User: The target is a small secreted protein from leotiomyceta, possibly a single domain of it: MQYSTILAILATATSSLAAPLASAQPTWTIQDFQRTCATDGTSCNYSYAINTNDGSAATKCTYTVTGTSADPAARKAYQDVSCGNYRIGSTWSGQFGADHGFQTLSVVNGAKIVYPAYTDAQLASGGVVKPDQSYEAQPWP

The starting nanobody, numbered sequentially, is: EVQLVESGGGLVQAGGSLRLSCVASGIRPNLAPMAWYRQPPGNERDWVATILQGTTLYADSVKGRFTVSRDNAKNTLYLQMNSLEPEDTATYYCWDIIKQIWGQGTLVTVSS

Here is the predicted structure of the unmutated complex.
Amino acid sequence: MQYSTILAILATATSSLAAPLASAQPTWTIQDFQRTCATDGTSCNYSYAINTNDGSAATKCTYTVTGTSADPAARKAYQDVSCGNYRIGSTWSGQFGADHGFQTLSVVNGAKIVYPAYTDAQLASGGVVKPDQSYEAQPWP
Amino acid sequence: EVQLVESGGGLVQAGGSLRLSCVASGIRPNLAPMAWYRQPPGNERDWVATILQGTTLYADSVKGRFTVSRDNAKNTLYLQMNSLEPEDTATYYCWDIIKQIWGQGTLVTVSS
Repeated sequence: MQYSTILAILATATSSLAAPLASAQPTWTIQDFQRTCATDGTSCNYSYAINTNDGSAATKCTYTVTGTSADPAARKAYQDVSCGNYRIGSTWSGQFGADHGFQTLSVVNGAKIVYPAYTDAQLASGGVVKPDQSYEAQPWP
Repeated sequence: EVQLVESGGGLVQAGGSLRLSCVASGIRPNLAPMAWYRQPPGNERDWVATILQGTTLYADSVKGRFTVSRDNAKNTLYLQMNSLEPEDTATYYCWDIIKQIWGQGTLVTVSS
């Protein structure tokens, strides 16, 4: 009396432990954002740092935007400003009225983008904007 | 693709309150900068409120009565509307300032 036993190997689905709460979105912090403009409207100096919050050193950004009294630097659009591995752009908008002007930056590395935004009122003193603002980086392109 | 869907509209008596919601679907990890607009019957869309990361802006006609806020965990933008007046009757839209995408709208009717 001979029995042939076929051993079936059941593939068990591995139960993964519950993943940590959704923290997959990288967060970039714009540190010490400051725009200091000449009173005649002909220039604005920018200073801030970009922190990716991944343990790497923050990237310091400094640059000057020029304008004229008729086309003030504070309202001037710009693009392709280099800051380490980042490319910086900006537009100003008065779409909500002249007393609600605001500037939206694009801060891009090779893979991610954030859109920092600051009102004219936030920037008027030329002081450092506090608290620092953080943004969830989006895929780019 | 990002889509915006408003809800919470309805009929309310003057002096009442409503909270509108705007739920973003698709790949949008953050709801700023965003805006609320409204379109009264037979009129163009008017700006209501804007939320930036660190501040908010309001049209004069709603200042002190309306509050914009967000819950990033739920991908939801809110508009709390208090002390409603008949002139607040409109279809309310959320607007993504960066992507320039409108929601579908939610109707608010304020009766006297």

Model: Every structure and effect on binding here comes from a computer model's assessment of the interface, and none is measured.

User: What happens with T50D and L57M? In CDR2, Thr50 rests against the target's Phe96, and Leu57 against its His100 and Thr119.

Model: Computed binding falls sharply, and no reliable binding position emerges. Burying a charged aspartate against a phenyl ring is a plausible cause, though this pair alone cannot assign blame.

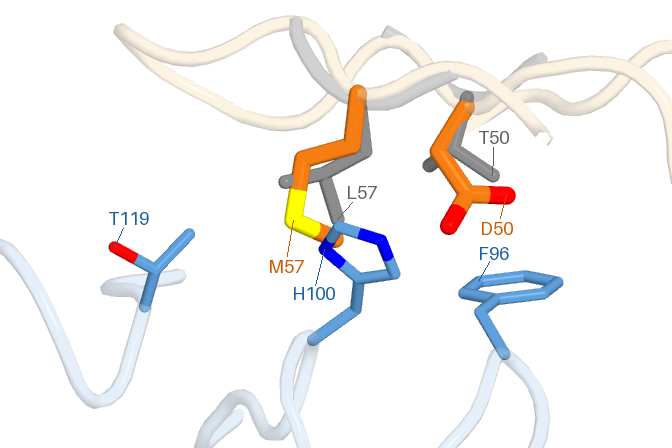
T50D and L57M are overlaid on the earlier pose near the target's Phe96, His100 and Thr119, with old side chains gray, new ones orange and target residues blue. Only one of the repeated predictions is pictured each time, with dashes for its possible hydrogen bonds; some don't hold up in repeat predictions, and the text doesn't count them.

User: And R28G with L52Y? Arg28 in CDR1 grazes the target's Gln138, while Leu52 in CDR2 lies against its Ala117.

Model: This is a far poorer predicted binder than the start, again without a dependable pose. Tyrosine may be too bulky for leucine's space, or glycine may loosen CDR1.

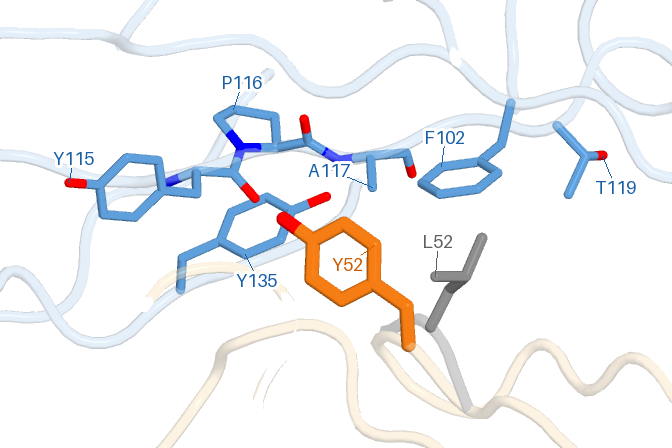
L52Y is overlaid on the earlier pose near the target's Phe102, Tyr115, Ala117 and Tyr135.

User: What if L57M is paired with P29A? Pro29 in CDR1 contacts the target's Glu136 and Gln138, and Leu57 still meets its His100 and Thr119.

Model: The pair is expected to enhance affinity and becomes the best design so far. Ala29 only brushes the target's Glu136, but Met57 keeps leucine's partners and adds Phe96. The binder's Thr55 also gains contact with the target's Gln122. Flexible methionine may fit this surface better, although either mutation could be responsible. Its acceptance here points to T50D as the earlier problem.

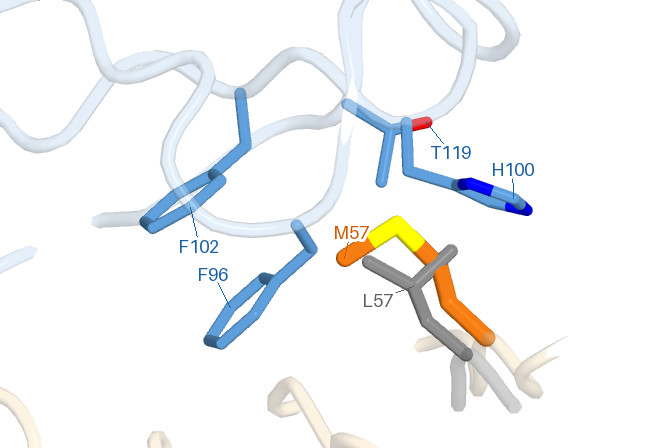
L57M is shown with the target's Phe96, His100, Phe102 and Thr119.

User: Building on that, what does W95I do? Trp95 in CDR3 has only glancing contact with the target's Gln95.

Model: Predicted binding is about the same, so tryptophan stays. Ile95 has no lasting contact, and the pose shifts. The binder's Arg28 and Gln53 gain backbone hydrogen bonds to the target's Glu136 and Gln122, while its Ala35 leaves Phe96 and its Gly54 loses a bond to Gln133. These changes may cancel out.

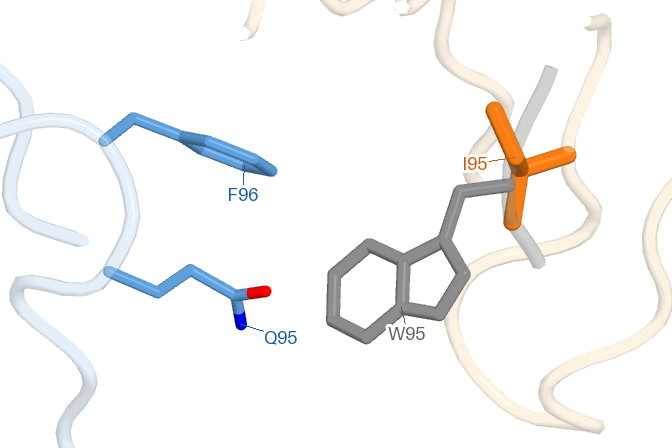
W95I is shown with the target's Gln95 and Phe96.

User: How about T55I and I98L? Thr55 in CDR2 sits against the target's Gln122, and Ile98 in CDR3 against its Tyr115.

Model: The design is far inferior by the score to the best so far. Both contacts survive, and Ile55 also reaches the target's Thr119. However, the binder shifts, and its Gln53 and Gly54 lose their hydrogen bonds to the target's Ser134 and Gln133. A bulkier residue at 55 may push the loop out of place, though Leu98 could contribute.

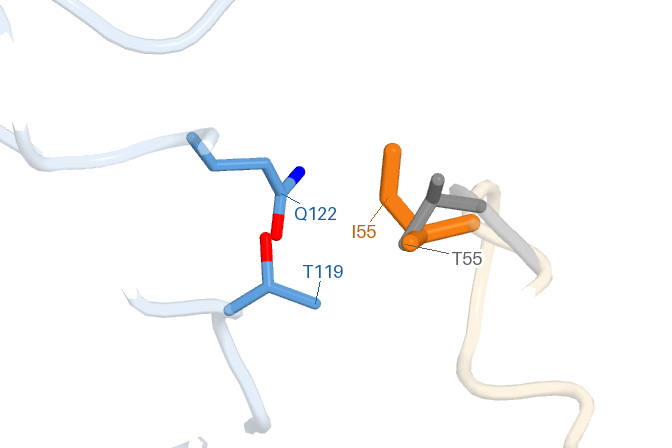
T55I is shown with the target's Thr119 and Gln122.

User: What about I27L and R28M in CDR1? Ile27 skims the target's Gln138, and Arg28 its Ala22 and Glu136.

Model: Computed binding hardly moves, and neither mutation is kept. Neither new residue touches the target consistently, which suggests that this stretch lies outside the main interface.

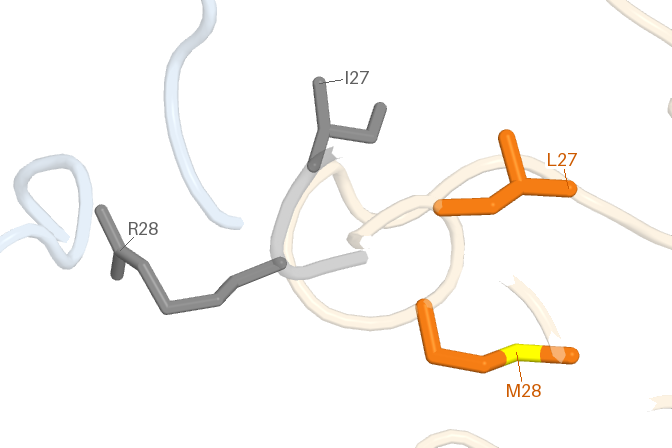
I27L and R28M are shown with the old binder overlaid on the new pose and no target residue close enough to draw.

User: And Y58V with I98F? Tyr58 in CDR2 just reaches the target's His100, and Ile98 leans on its Tyr115.

Model: They are expected to reduce affinity, so both are dropped. Val58 makes a backbone hydrogen bond to the target's His100, and Phe98 touches its Thr104 as well as Tyr115. Yet the pose moves, separating the binder's Ala35 from the target's Phe96. The larger ring may gain its contact at the expense of the overall fit, but its effect is not isolated.

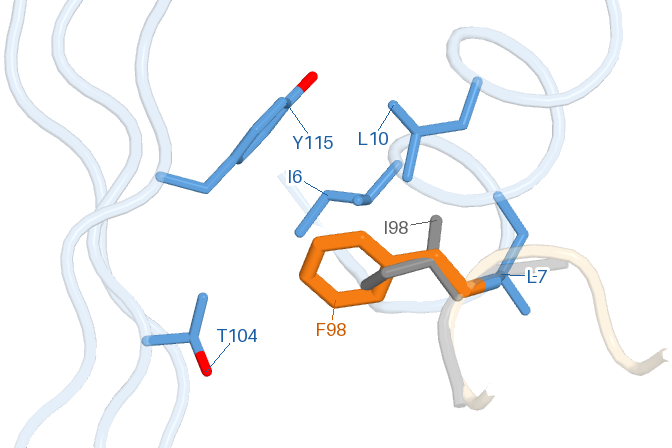
I98F is shown near the target's Thr104 and Tyr115, with the old binder overlaid on the new pose.

User: What comes of R28G with T55A? Arg28 lightly touches the target's Ala22 and Glu136, and Thr55 contacts its Gln122.

Model: Computed binding goes up, making this the best design so far. Gly28 merely grazes the target's Gln138. Ala55 stays against the target's Gln122, which now also forms a hydrogen bond with the binder's Gly54 backbone, although Met57 loses contact with the target's Phe96. A smaller residue at 55 may let CDR2 settle closer, but the credit could be shared. Since Gly28 is acceptable here, L52Y probably caused that earlier loss.

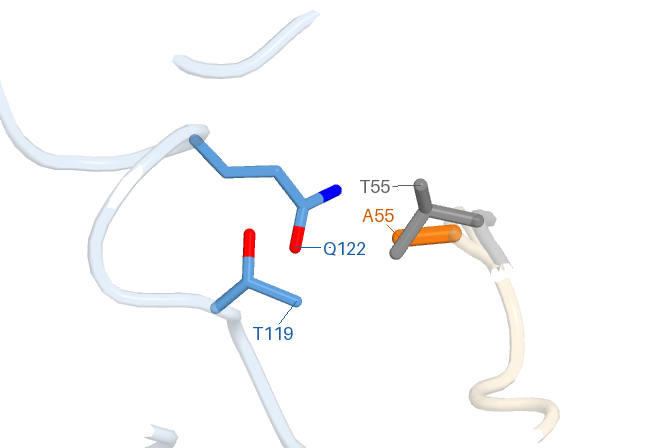
T55A is shown with the target's Thr119 and Gln122.

User: From there, what about L52D and M57Y? Leu52 now contacts the target's Ala117 and Tyr118, and Met57 its His100, Phe102 and Thr119.

Model: Predicted binding drops steeply, with no convincing placement on the target. Aspartate would bring charge into a nonpolar contact, and a rigid tyrosine may not fit where methionine bends. Either could be enough.

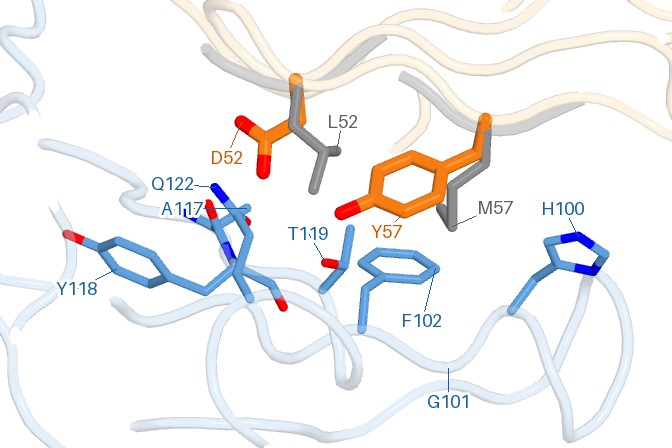
L52D and M57Y are overlaid on the earlier pose near the target's His100, Phe102, Ala117, Tyr118 and Thr119.

User: How do G54Y and I97K fare? The backbone of Gly54 hydrogen-bonds to the target's Gln122 and Gln133, and Ile97 in CDR3 lies against its Phe96 and Phe102.

Model: They are level by the score with the best design so far, which stands. Tyr54 keeps the bond to the target's Gln122, rests on Gln133 and Tyr135, and bonds to the Ser134 backbone. Lys97 hydrogen-bonds to the target's Gln95 and still touches Phe102, probably through its long hydrocarbon stem. Losing the Phe96 contact at 97, along with some packing by the binder's Leu52, Gln53 and Ala55, may offset those gains.

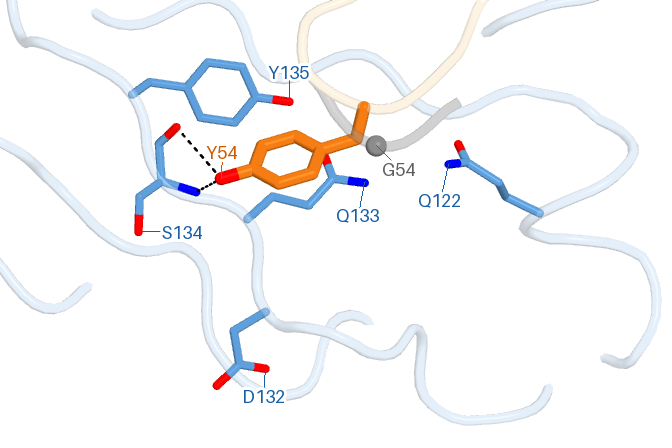
G54Y is shown with the target's Gln122, Gln133, Ser134 and Tyr135.

User: And W95F with I97G? Trp95 now rests on the target's Gln95, and Ile97 on its Phe96 and Phe102.

Model: The result is a much poorer predicted binder. Neither new residue holds a contact, the pose shifts, and the binder's Met57 also leaves the target's Phe102. Because replacing Trp95 made little difference earlier, the likelier cause is glycine, which has no side chain to cover the two rings.

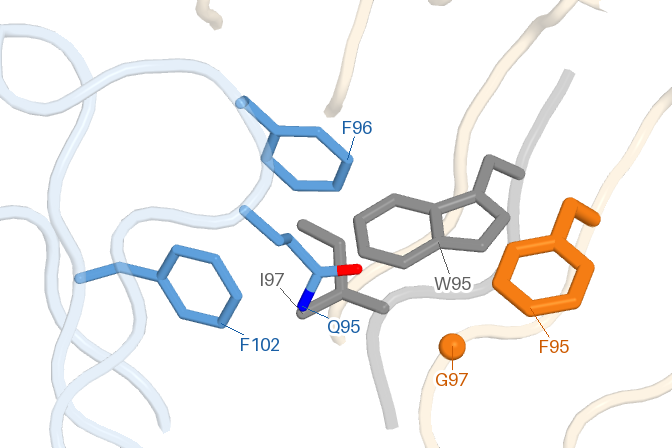
W95F and I97G are shown with the target's Gln95, Phe96 and Phe102.

User: What does P33N do alone? Pro33 in CDR1 makes faint contact with the target's Tyr115.

Model: It is expected to enhance affinity, giving a new best design so far. Asn33 hydrogen-bonds to the backbone of the target's Tyr115. The binder's Ala32 and Trp95 gain contacts with the target's Tyr135 and Phe96, while its Leu52 lets go of Tyr118. The gain belongs to this one mutation, probably because asparagine satisfies a backbone group that proline cannot bond to.

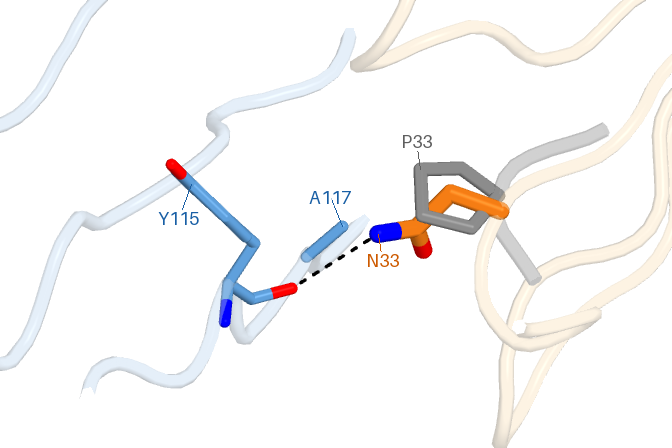
P33N is shown with the target's Tyr115 and Ala117.

User: With Asn33 in place, what about Y58F? Tyr58 still only brushes the target's His100.

Model: Computed binding is essentially unchanged, so Tyr58 stays. Phenylalanine makes the same light contact, suggesting that the hydroxyl adds little.

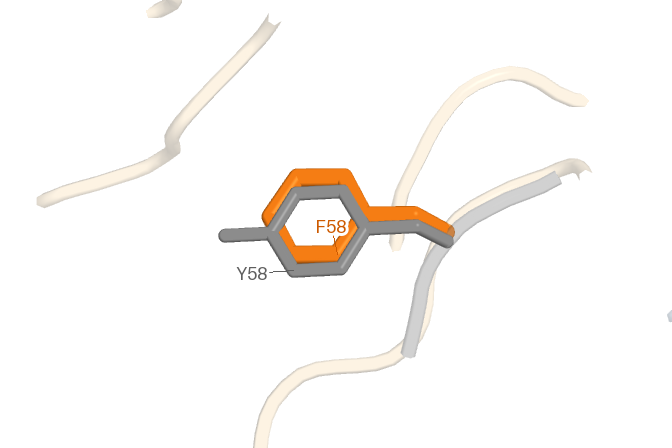
Y58F is shown with no target residue close enough to draw.

User: And N33H with Q53H? Asn33 bonds to the target's Tyr115 backbone. Gln53 in CDR2 bonds to its Ser134 backbone and lies against Gln133 and Tyr135.

Model: Predicted affinity is similar, and the pair is not adopted. Both histidines preserve the hydrogen bonds. His53 keeps glutamine's packing, and His33 adds contacts with the target's Ala117 and Tyr135, though the binder's Gly54 loses its bond to Gln122 and its Trp95 leaves Phe96. The ability to bond to the target's backbone seems to matter more than the exact side chain.

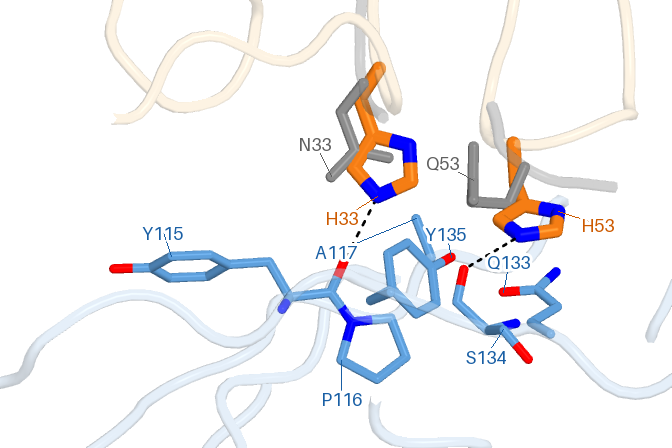
N33H and Q53H are shown with the target's Tyr115, Ala117, Gln133, Ser134 and Tyr135.

User: What about Y58N and W95N? Tyr58 grazes the target's His100, and Trp95 contacts its Gln95 and Phe96.

Model: The score shows no real difference, so neither is retained. Asn58 still skims the target's His100, Asn95 has no stable contact, and the binder's Ala35 loses touch with the target's Phe96. Neither aromatic side chain appears essential.

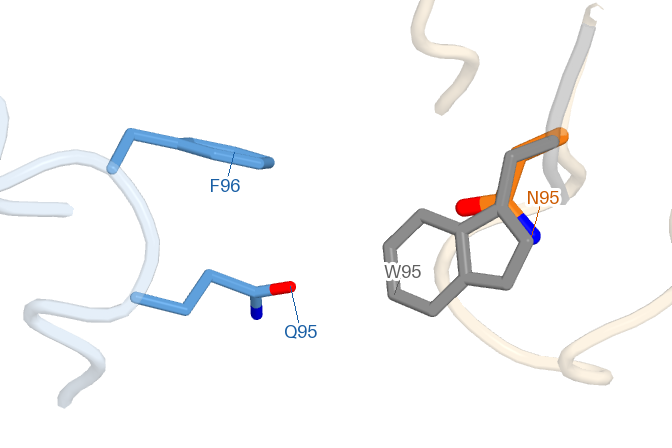
W95N is shown with the target's Gln95 and Phe96.

User: And A35S with L52P? Ala35 in CDR1 sits against the target's Phe96, and Leu52 against its Ala117.

Model: Computed binding goes down heavily, and no trustworthy pose remains. Proline may distort CDR2 while removing leucine's packing, and serine puts a hydroxyl beside a nonpolar ring. Every design that replaces Leu52 loses its pose, which implicates that position, though each carries a second mutation.

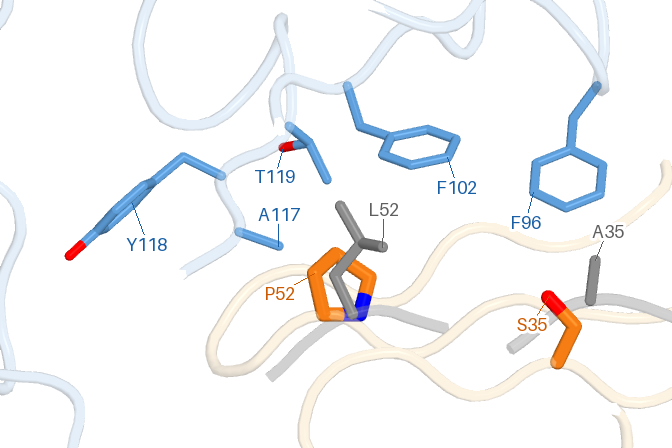
A35S and L52P are overlaid on the earlier pose near the target's Phe96, Phe102 and Ala117.

User: Which design is best overall, and what does this target want from a binder?

Model: The best carries R28G, P29A, P33N, T55A and L57M: EVQLVESGGGLVQAGGSLRLSCVASGIGANLANMAWYRQPPGNERDWVATILQGATMYADSVKGRFTVSRDNAKNTLYLQMNSLEPEDTATYYCWDIIKQIWGQGTLVTVSS

It is a far better predicted binder than the start, with a confidently modelled interface.

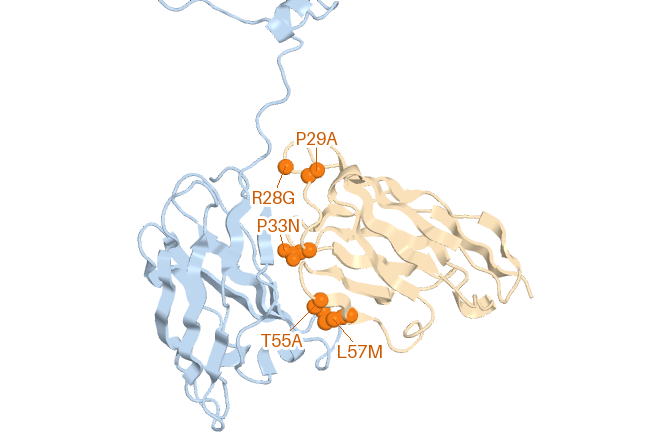
The final complex shows the target in pale blue, the binder in pale orange and the side chains that differ from the start as orange spheres.

The predictions favor a largely nonpolar cradle around the target's Phe96, formed by the binder's Ala35, Thr50, Met57 and Ile97 with framework residues Tyr37 and Trp47. Position 97 seems to need a side chain long enough to reach the target's Phe102. Leucine at 52 suits the target's Ala117, and isoleucine at 98 suits its Tyr115.

Around that core, they favor hydrogen bonds to the target's backbone: asparagine or histidine at 33 for Tyr115, and glutamine or histidine at 53 for Ser134. A small residue at 55 appears to suit the target's Gln122. Binder positions 27, 28, 58 and 95 look more forgiving.

The predictions argue against aspartate at 50, replacing Leu52, added bulk at 55 or 98, and glycine at 97, although each of these warnings rests on paired mutations. They also give little reward for extra contacts that displace existing ones.